# A nanobody against an SMI1/KNR4 family protein

The target is an SMI1/KNR4 family protein from the Terrabacteria group.

Target sequence: MFPPQEAGPGLDADRESNGIEGEYGDGLVWSADRIAVENRTLRADAELATLYMPFDSLLFFADAGNGDLFALLPRIDRPDVFVWNHEDDSRTWAAPSLATYLEWRSTGQIEL

Starting nanobody, numbered sequentially along the chain: EVQLVESGGGLVQAGGSLRLSCVASGITVENRQLAWYRQPPGNERDWVATIGKRTISYADSVKGRFTVSRDNAKNTLYLQMNSLEPEDTATYYCWDPKDFIWGQGTLVTVSS

Predicted structure:
């Protein structure tokens, strides 16, 4: 499990003012500050670089609750949400948009 | 090297049915996450349905009318569209999220 981070600004303060609450105290979407800190930490971690393909194509924004992380793909012009599987390093589609991701997370419909 | 080729589009009367095919090469459709999207005239591509290893998800607008399936022997993904409405008029695309490959699309026109 990646280290927990406090809420706070990491991108723009307007976008980072608050995360969206999740069932286990983890946000359904992290605060923008947590997003910035977590992504910087993951990309700079030399040990993780020996285990996984690079993370620079992913923008992580939430925990799945089992060590996996949800991400957007900032390098392509699509709103789809992906999930990174920490056990096998797979990067698979989770939802067609952030809005649908939130709906599906709230109702337990995301396939992992 | 991966190719997806859609077919089966055409003109159909409202209330009618149509089955689209997406033939894959360079990948095997069995257990692969694949999706159908559609682009109505003058609009962005909208998610229609995704078939994964264990589950199939549908956009609310098509639930109960559209069915996704696959034929592993023919390496083909299908979209069965029933009870078609004029708002279903669009170019339909098959998508492989893992390799980010789109088909060329097949046009469906539903007349009232």
């Amino acid at each position: 499990m990646f280290p927990p981070q406090e809420a706070g600004p990491g991108l723009d303060a307007d976008r980072e003012s608050n995360g969206i609450e999740g069932e286990y105290g983890d946000g359904l979407v992290w605060s923008a500050d947590r997003i910035a800190v977590e992504n910087r930490t993951l990309r700079a971690d030399a040990e993780l670089a020996t285990l996984y393909m690079p993370f620079d194509s992913l923008l992580f924004f939430a925990d799945a609750g089992n060590g996996d992380l949800f991400a957007l793909l900032p390098r392509i012009d699509r709103p789809d949400v992906f999930v990174w599987n920490h056990e096998d390093d797979s990067r698979t589609w989770a939802a067609p948009s952030l809005a649908t991701y939130l709906e599906w997370r709230s109702t337990g419909q995301i396939e992992l | 090297e991966v190719q997806l080729v859609e077919s089966g589009g055409g003109l159909v009367q409202a209330g009618g049915s149509l089955r689209l095919s997406c033939v894959a090469s360079g990948i095997t459709v069995e257990n692969r996450q694949l999706a159908w999207y559609r682009q109505p005239p003058g609009n962005e591509r909208d998610w229609v349905a995704t078939i994964g290893k264990r589950t199939i998800s549908y956009a609310d607008s098509v639930k109960g009318r559209f069915t996704v399936s696959r034929d592993n022997a023919k390496n083909t993904l299908y979209l069965q569209m029933n009870s078609l409405e004029p708002e279903d008029t669009a170019t339909y695309y098959c998508w492989d999220p893992k390799d980010f490959i789109w088909g060329q699309g097949t046009l469906v026109t539903v007349s009232s």

All structures and effects here are computed predictions, and real binding may differ.

## CDR2 and the target's C-terminal end

Q: The starting nanobody is the first baseline, the design to beat. What happens when its CDR2 takes Arg54 to Gly and Ser57 to Glu?

A: The mutant is a far poorer predicted binder, with no reliable placement on the target. Arg54 only grazed the target's Glu111, while Ser57 lay against the target's Trp104. Removing a positive charge and adding a negative one may be costly near Glu111.

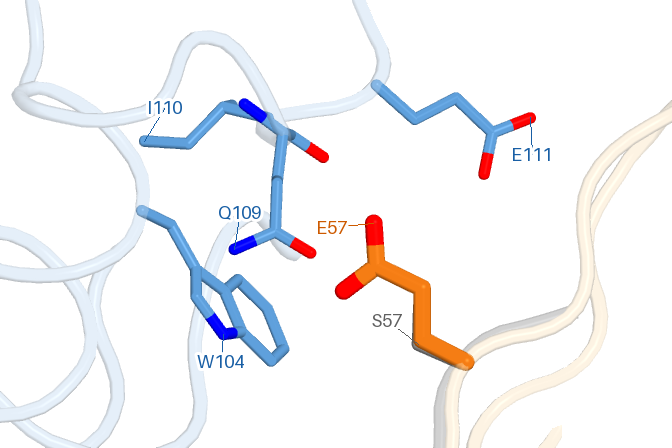
Ser57 to Glu, overlaid on the baseline pose near Trp104, Gln109 and Glu111, with the old side chain gray, the new one orange and target residues blue. Each close-up shows one of several predicted models, with close polar atoms joined by dashes; only those that persist from model to model count as bonds in the text.

Q: What do Gly52 to Gln and Thr55 to Asp do in the same loop?

A: The pair is computed to be strongly unfavorable, and the docking becomes uncertain. Gly52 had no lasting contact, but Thr55 hydrogen-bonded to the target's Glu111. Aspartate cannot donate that bond and would probably repel the glutamate.

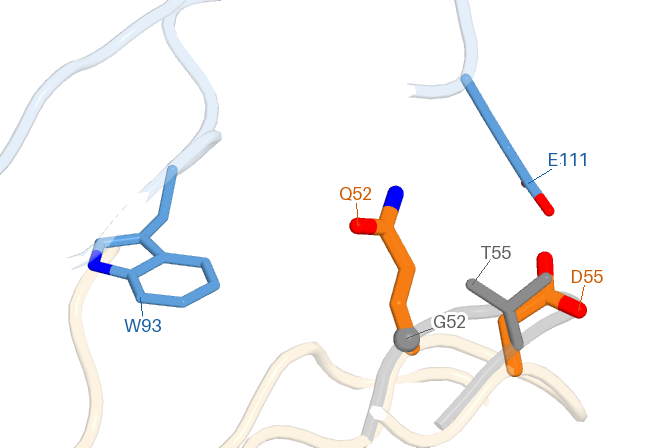
Thr55 to Asp and Gly52 to Gln, with the target's Trp93 and Glu111.

Q: How does Ser57 to Arg fare alongside Phe100 to Val in CDR3?

A: This mutant is predicted to bind more tightly and becomes the baseline. Arg57 keeps the Trp104 contact and reaches the target's Gln109, hydrogen-bonding to its backbone and side chain. Val100 touches only the target's Ile76, whereas phenylalanine also covered Leu73 and Phe82.

Elsewhere, the binder's Trp95 picks up Phe82, and its Tyr37 gains packing on Arg78 and a hydrogen bond to Trp93. Arginine's reach may contribute, but neither mutation is tested alone.

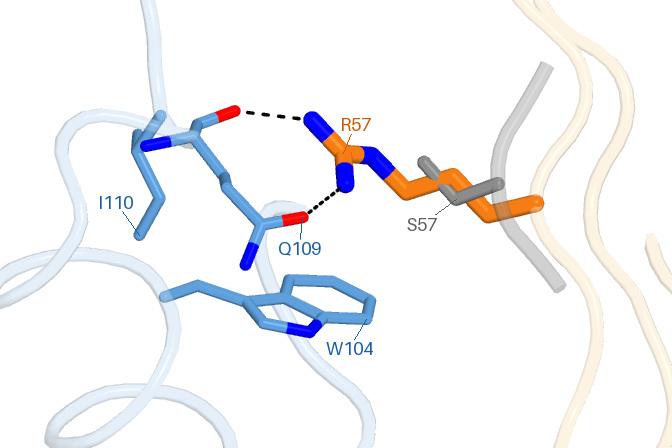
Ser57 to Arg beside the target's Trp104, Gln109 and Ile110.

## Around the target's Trp93 and Phe82

Q: What follows from Arg57 to Asp with Pro97 to Arg?

A: Predicted binding is much weaker, and no dependable complex emerges. Aspartate is probably too short to replace arginine's bonds to Gln109. In CDR3, Pro97 rested on the target's Phe82 and Trp93, aromatic rings that may suit a compact nonpolar neighbor better than a long charged one.

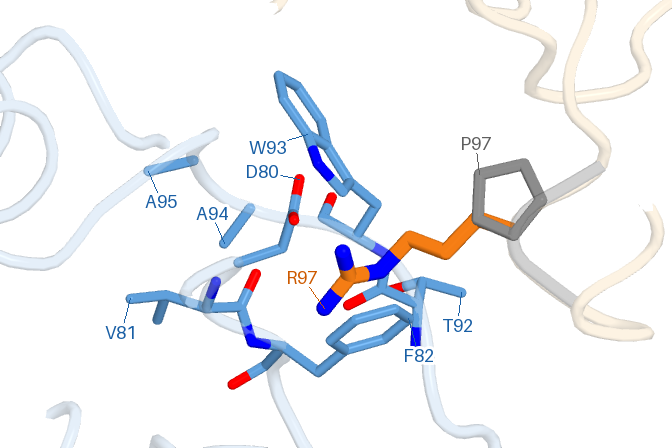
Pro97 to Arg, overlaid on the baseline pose near the target's Asp80, Phe82 and Trp93.

Q: And if Pro97 to Arg is paired with Gln33 to Tyr in CDR1?

A: This too is computed to be highly unfavorable, leaving the pose unresolved. Gln33 lay against the target's Trp93 and hydrogen-bonded to its backbone, a geometry that tyrosine may not reproduce. Arg97 is a shared suspect in these two mutants, though each carries another disruptive candidate.

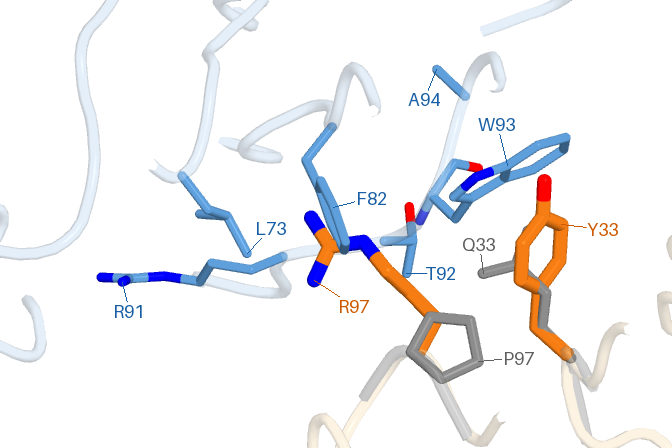
Gln33 to Tyr and Pro97 to Arg, overlaid on the baseline pose near the target's Phe82, Thr92 and Trp93.

Q: How do the nonpolar mutations Thr50 to Ile and Pro97 to Val compare?

A: They give a much poorer predicted binder without a trustworthy pose. Thr50 in CDR2 and Pro97 both sat against the target's Trp93. Nonpolar character is not enough for this pair, perhaps because isoleucine needs more room or because proline's ring shapes CDR3.

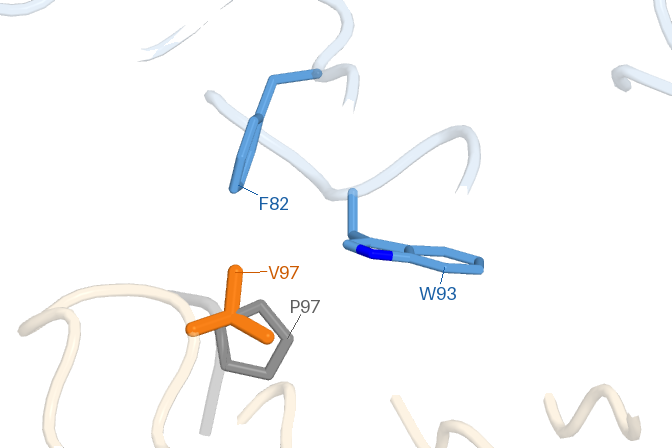
Pro97 to Val with the target's Phe82 and Trp93.

Q: What is the effect of Thr50 to Tyr with Arg57 to Gly?

A: The mutant is predicted to bind far more weakly, and its position is uncertain. Tyrosine may crowd Trp93 where threonine fitted, while glycine has no side chain to offer Trp104 or Gln109.

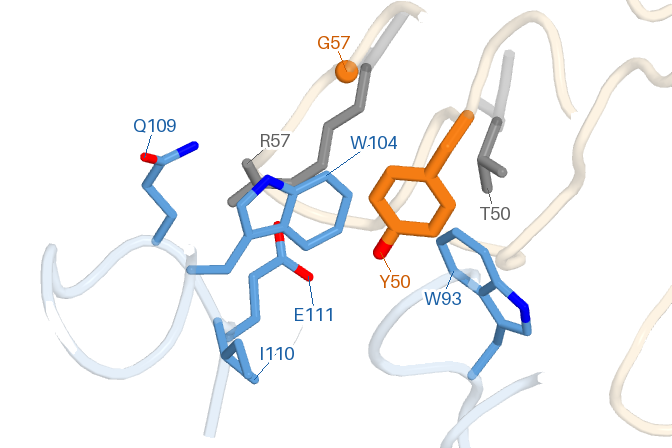
Arg57 to Gly and Thr50 to Tyr, with the target's Trp93, Trp104 and Gln109.

Q: Within CDR1, what comes of Asn31 to Ser and Gln33 to Met?

A: The change is computed to be very unfavorable, with no convincing docking. Asn31 had no persistent contact, so suspicion falls on position 33. Methionine is about glutamine's size but lacks the amide that can bond to the backbone of Trp93.

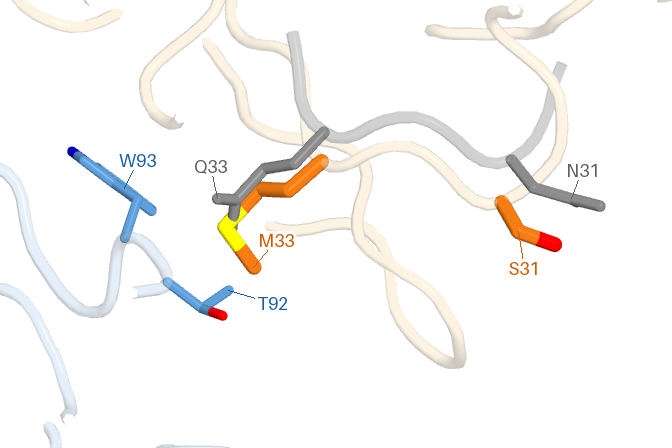
Gln33 to Met and Asn31 to Ser, near the target's Thr92 and Trp93.

## The rim of the interface

Q: What about Gly52 to Ser in CDR2 and Lys98 to Gln in CDR3?

A: The result is a better predicted binder, and both mutations join the baseline. Neither position touches the target consistently before or after, so the contacts do not explain the gain.

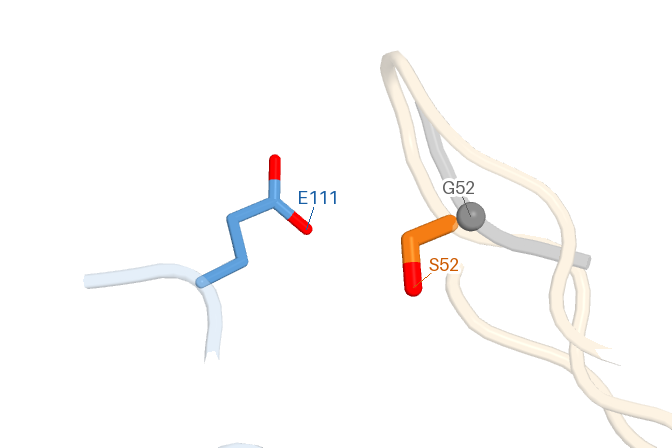
Gly52 to Ser, shown with the target's Glu111.

Q: How does the design respond to Asn31 to Gly and Arg57 to Asn?

A: Predicted binding is about the same, so the baseline stands. Position 31 stays out of contact. Asn57 still lies against Trp104 but loses the Gln109 backbone bond that Arg57 makes in this baseline, suggesting that this bond is dispensable.

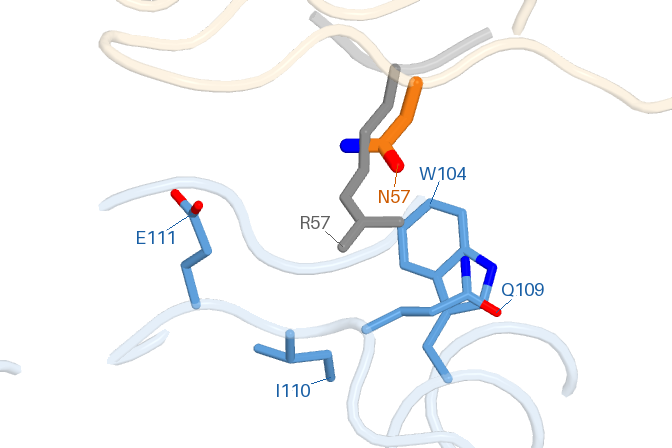
Arg57 to Asn beside the target's Trp104, Gln109 and Glu111.

## CDR1 and CDR3 at the hydrophobic surface

Q: What happens with Gln33 to Asn and Val100 to Met?

A: The mutant is a far poorer predicted binder and finds no reliable pose. Asparagine keeps the amide but is one carbon shorter, so it may fall short of the Trp93 backbone. Methionine could also fit poorly where valine met Ile76, although the larger phenylalanine was accommodated there.

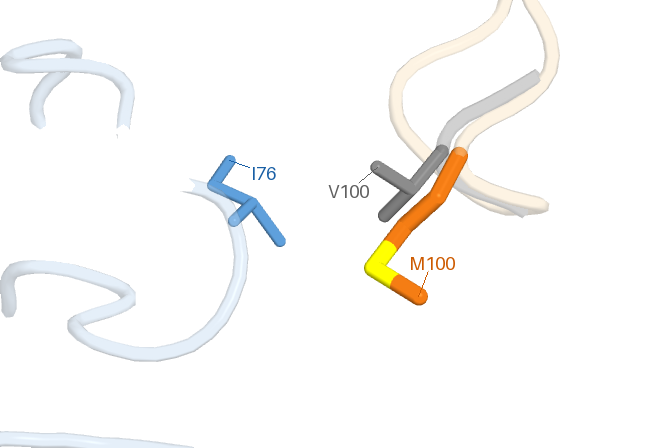
Val100 to Met, overlaid on the baseline pose near the target's Ile76.

Q: What do Trp95 to His and Pro97 to Gly do to CDR3?

A: They are computed to be strongly unfavorable, and the binding mode becomes unclear. Trp95 spanned the target's Asp80, Phe82 and Trp93, and Pro97 shared the two aromatic rings. Both replacements offer less nonpolar surface, and glycine may also loosen the loop.

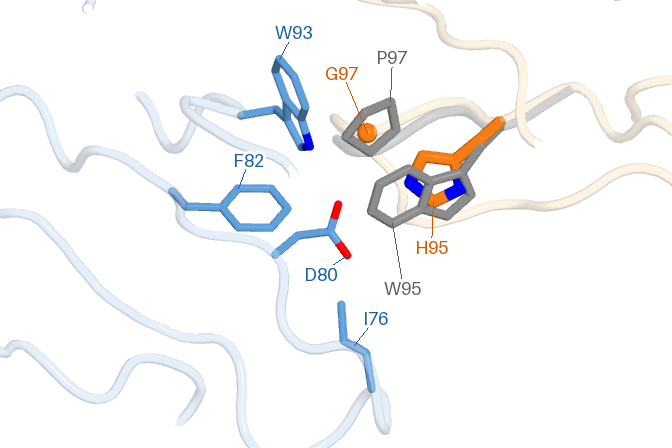
Trp95 to His and Pro97 to Gly, overlaid on the baseline pose near the target's Asp80, Phe82 and Trp93.

## CDR2 beside the target's Trp104, Gln109 and Glu111

Q: How does Thr55 to Arg fare with Asp99 to Asn?

A: This mutant is predicted to bind more weakly. Thr55, which only brushes Glu111 in this baseline, gives way to an arginine that hydrogen-bonds to the Gln109 backbone. Position 99 in CDR3 remains out of contact. These contacts do not account for the decline, and a new hydrogen bond is no guarantee of improvement.

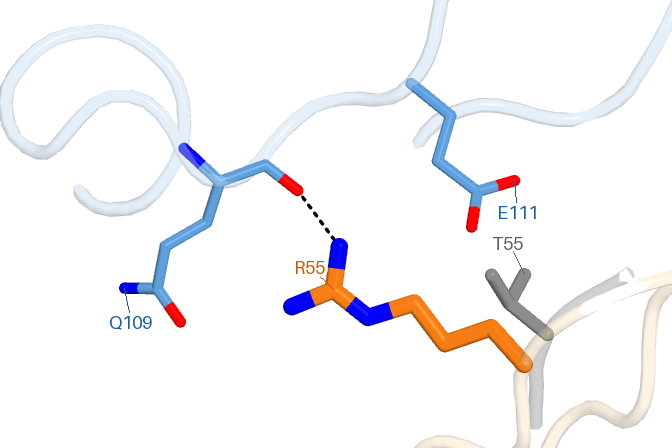
Thr55 to Arg with the target's Gln109 and Glu111.

Q: What results from two aromatic mutations, Arg54 to Trp and Arg57 to Tyr?

A: Predicted binding is essentially unchanged, and the baseline is kept. Tyr57 preserves the Trp104 contact and the Gln109 backbone bond, and adds packing on Trp93. Position 54 has no stable contact with either side chain.

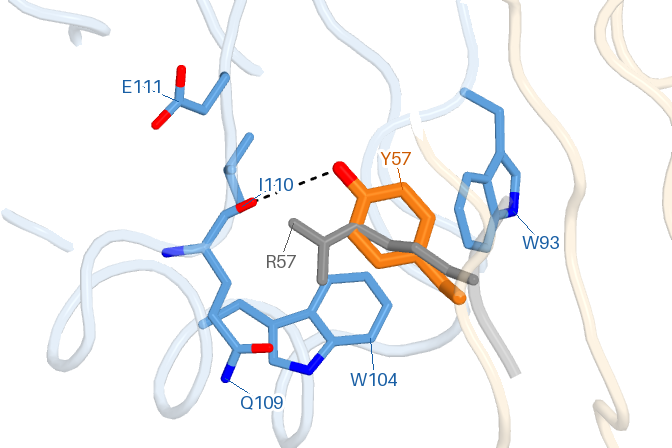
Arg57 to Tyr among the target's Trp93, Trp104 and Gln109.

Q: And Arg54 to Glu with Arg57 to Ala?

A: The pair is computed to be very unfavorable. Ala57 scarcely reaches Trp104 and loses the Gln109 bond, and the backbone of the binder's Arg45 loses a hydrogen bond to the target's Arg78. Glu54 makes no lasting contact, but its charge may be unwelcome near Glu111. Since the small Ser57 was workable at the start, size alone is an unlikely explanation.

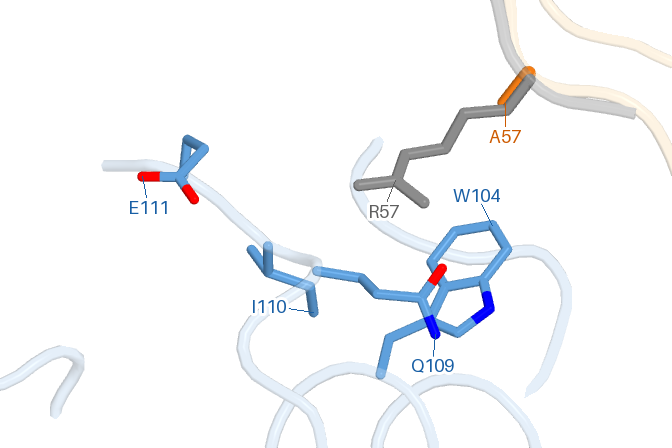
Arg57 to Ala near the target's Trp104, Gln109 and Glu111.

Q: What happens when Arg57 to Tyr accompanies Val100 to Leu?

A: The mutant is predicted to bind more tightly and becomes the baseline. Tyr57 packs against Trp93 and Trp104 and hydrogen-bonds to the backbones of Gln109 and Glu111. Leu100 keeps Ile76 and regains Leu73, which valine did not reach.

The binder's Arg54 now engages Glu111 through packing, a backbone hydrogen bond and a salt bridge. Tyr57 brought no gain alongside Trp54 and Val100, so the benefit may depend on Leu100, on keeping Arg54, or on both.

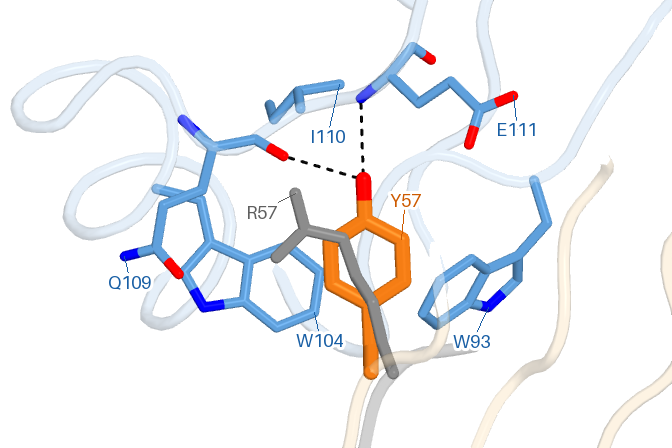
Arg57 to Tyr with the target's Trp93, Trp104, Gln109 and Glu111.

## What the target wants

That last baseline is the best design overall, a far better predicted binder than the start, with a confidently modelled interface. It carries Gly52 to Ser, Ser57 to Tyr, Lys98 to Gln and Phe100 to Leu.

Final sequence: EVQLVESGGGLVQAGGSLRLSCVASGITVENRQLAWYRQPPGNERDWVATISKRTIYYADSVKGRFTVSRDNAKNTLYLQMNSLEPEDTATYYCWDPQDLIWGQGTLVTVSS

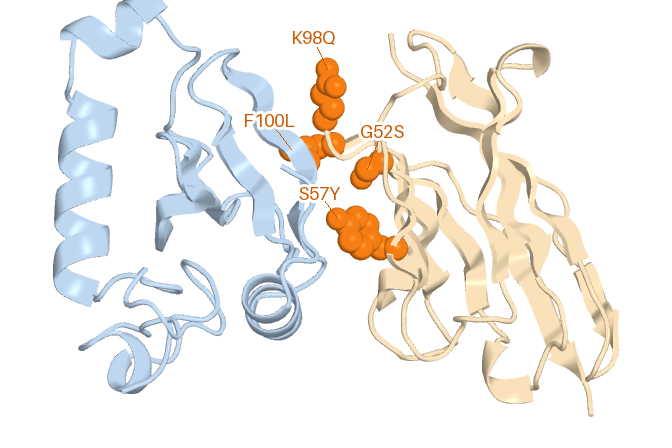
The final complex, with the target pale blue, the binder pale orange and the mutated side chains as orange spheres.

The predictions favor a close fit around the target's Trp93. On the binder, that means glutamine at 33 for the backbone hydrogen bond, a compact threonine at 50, and Trp95 and Pro97 reaching across to Phe82. The framework contributes too: Trp47 covers the target's Trp93, Pro96 and Trp104, Tyr37 bonds to Asp80 and Trp93, and Trp102 rests on Arg78.

At the edges, the predictions favor leucine at 100 against the target's Leu73 and Ile76, and a side chain at 57 that packs on Trp104 and can donate hydrogen bonds, such as tyrosine or arginine. The binder's Arg54 and Thr55 complement the target's Glu111.

They argue against acidic residues at binder positions 54, 55 and 57, and against replacing Gln33, Thr50, Trp95 or Pro97. Because every mutation came with a partner, these preferences are inferred from pairs.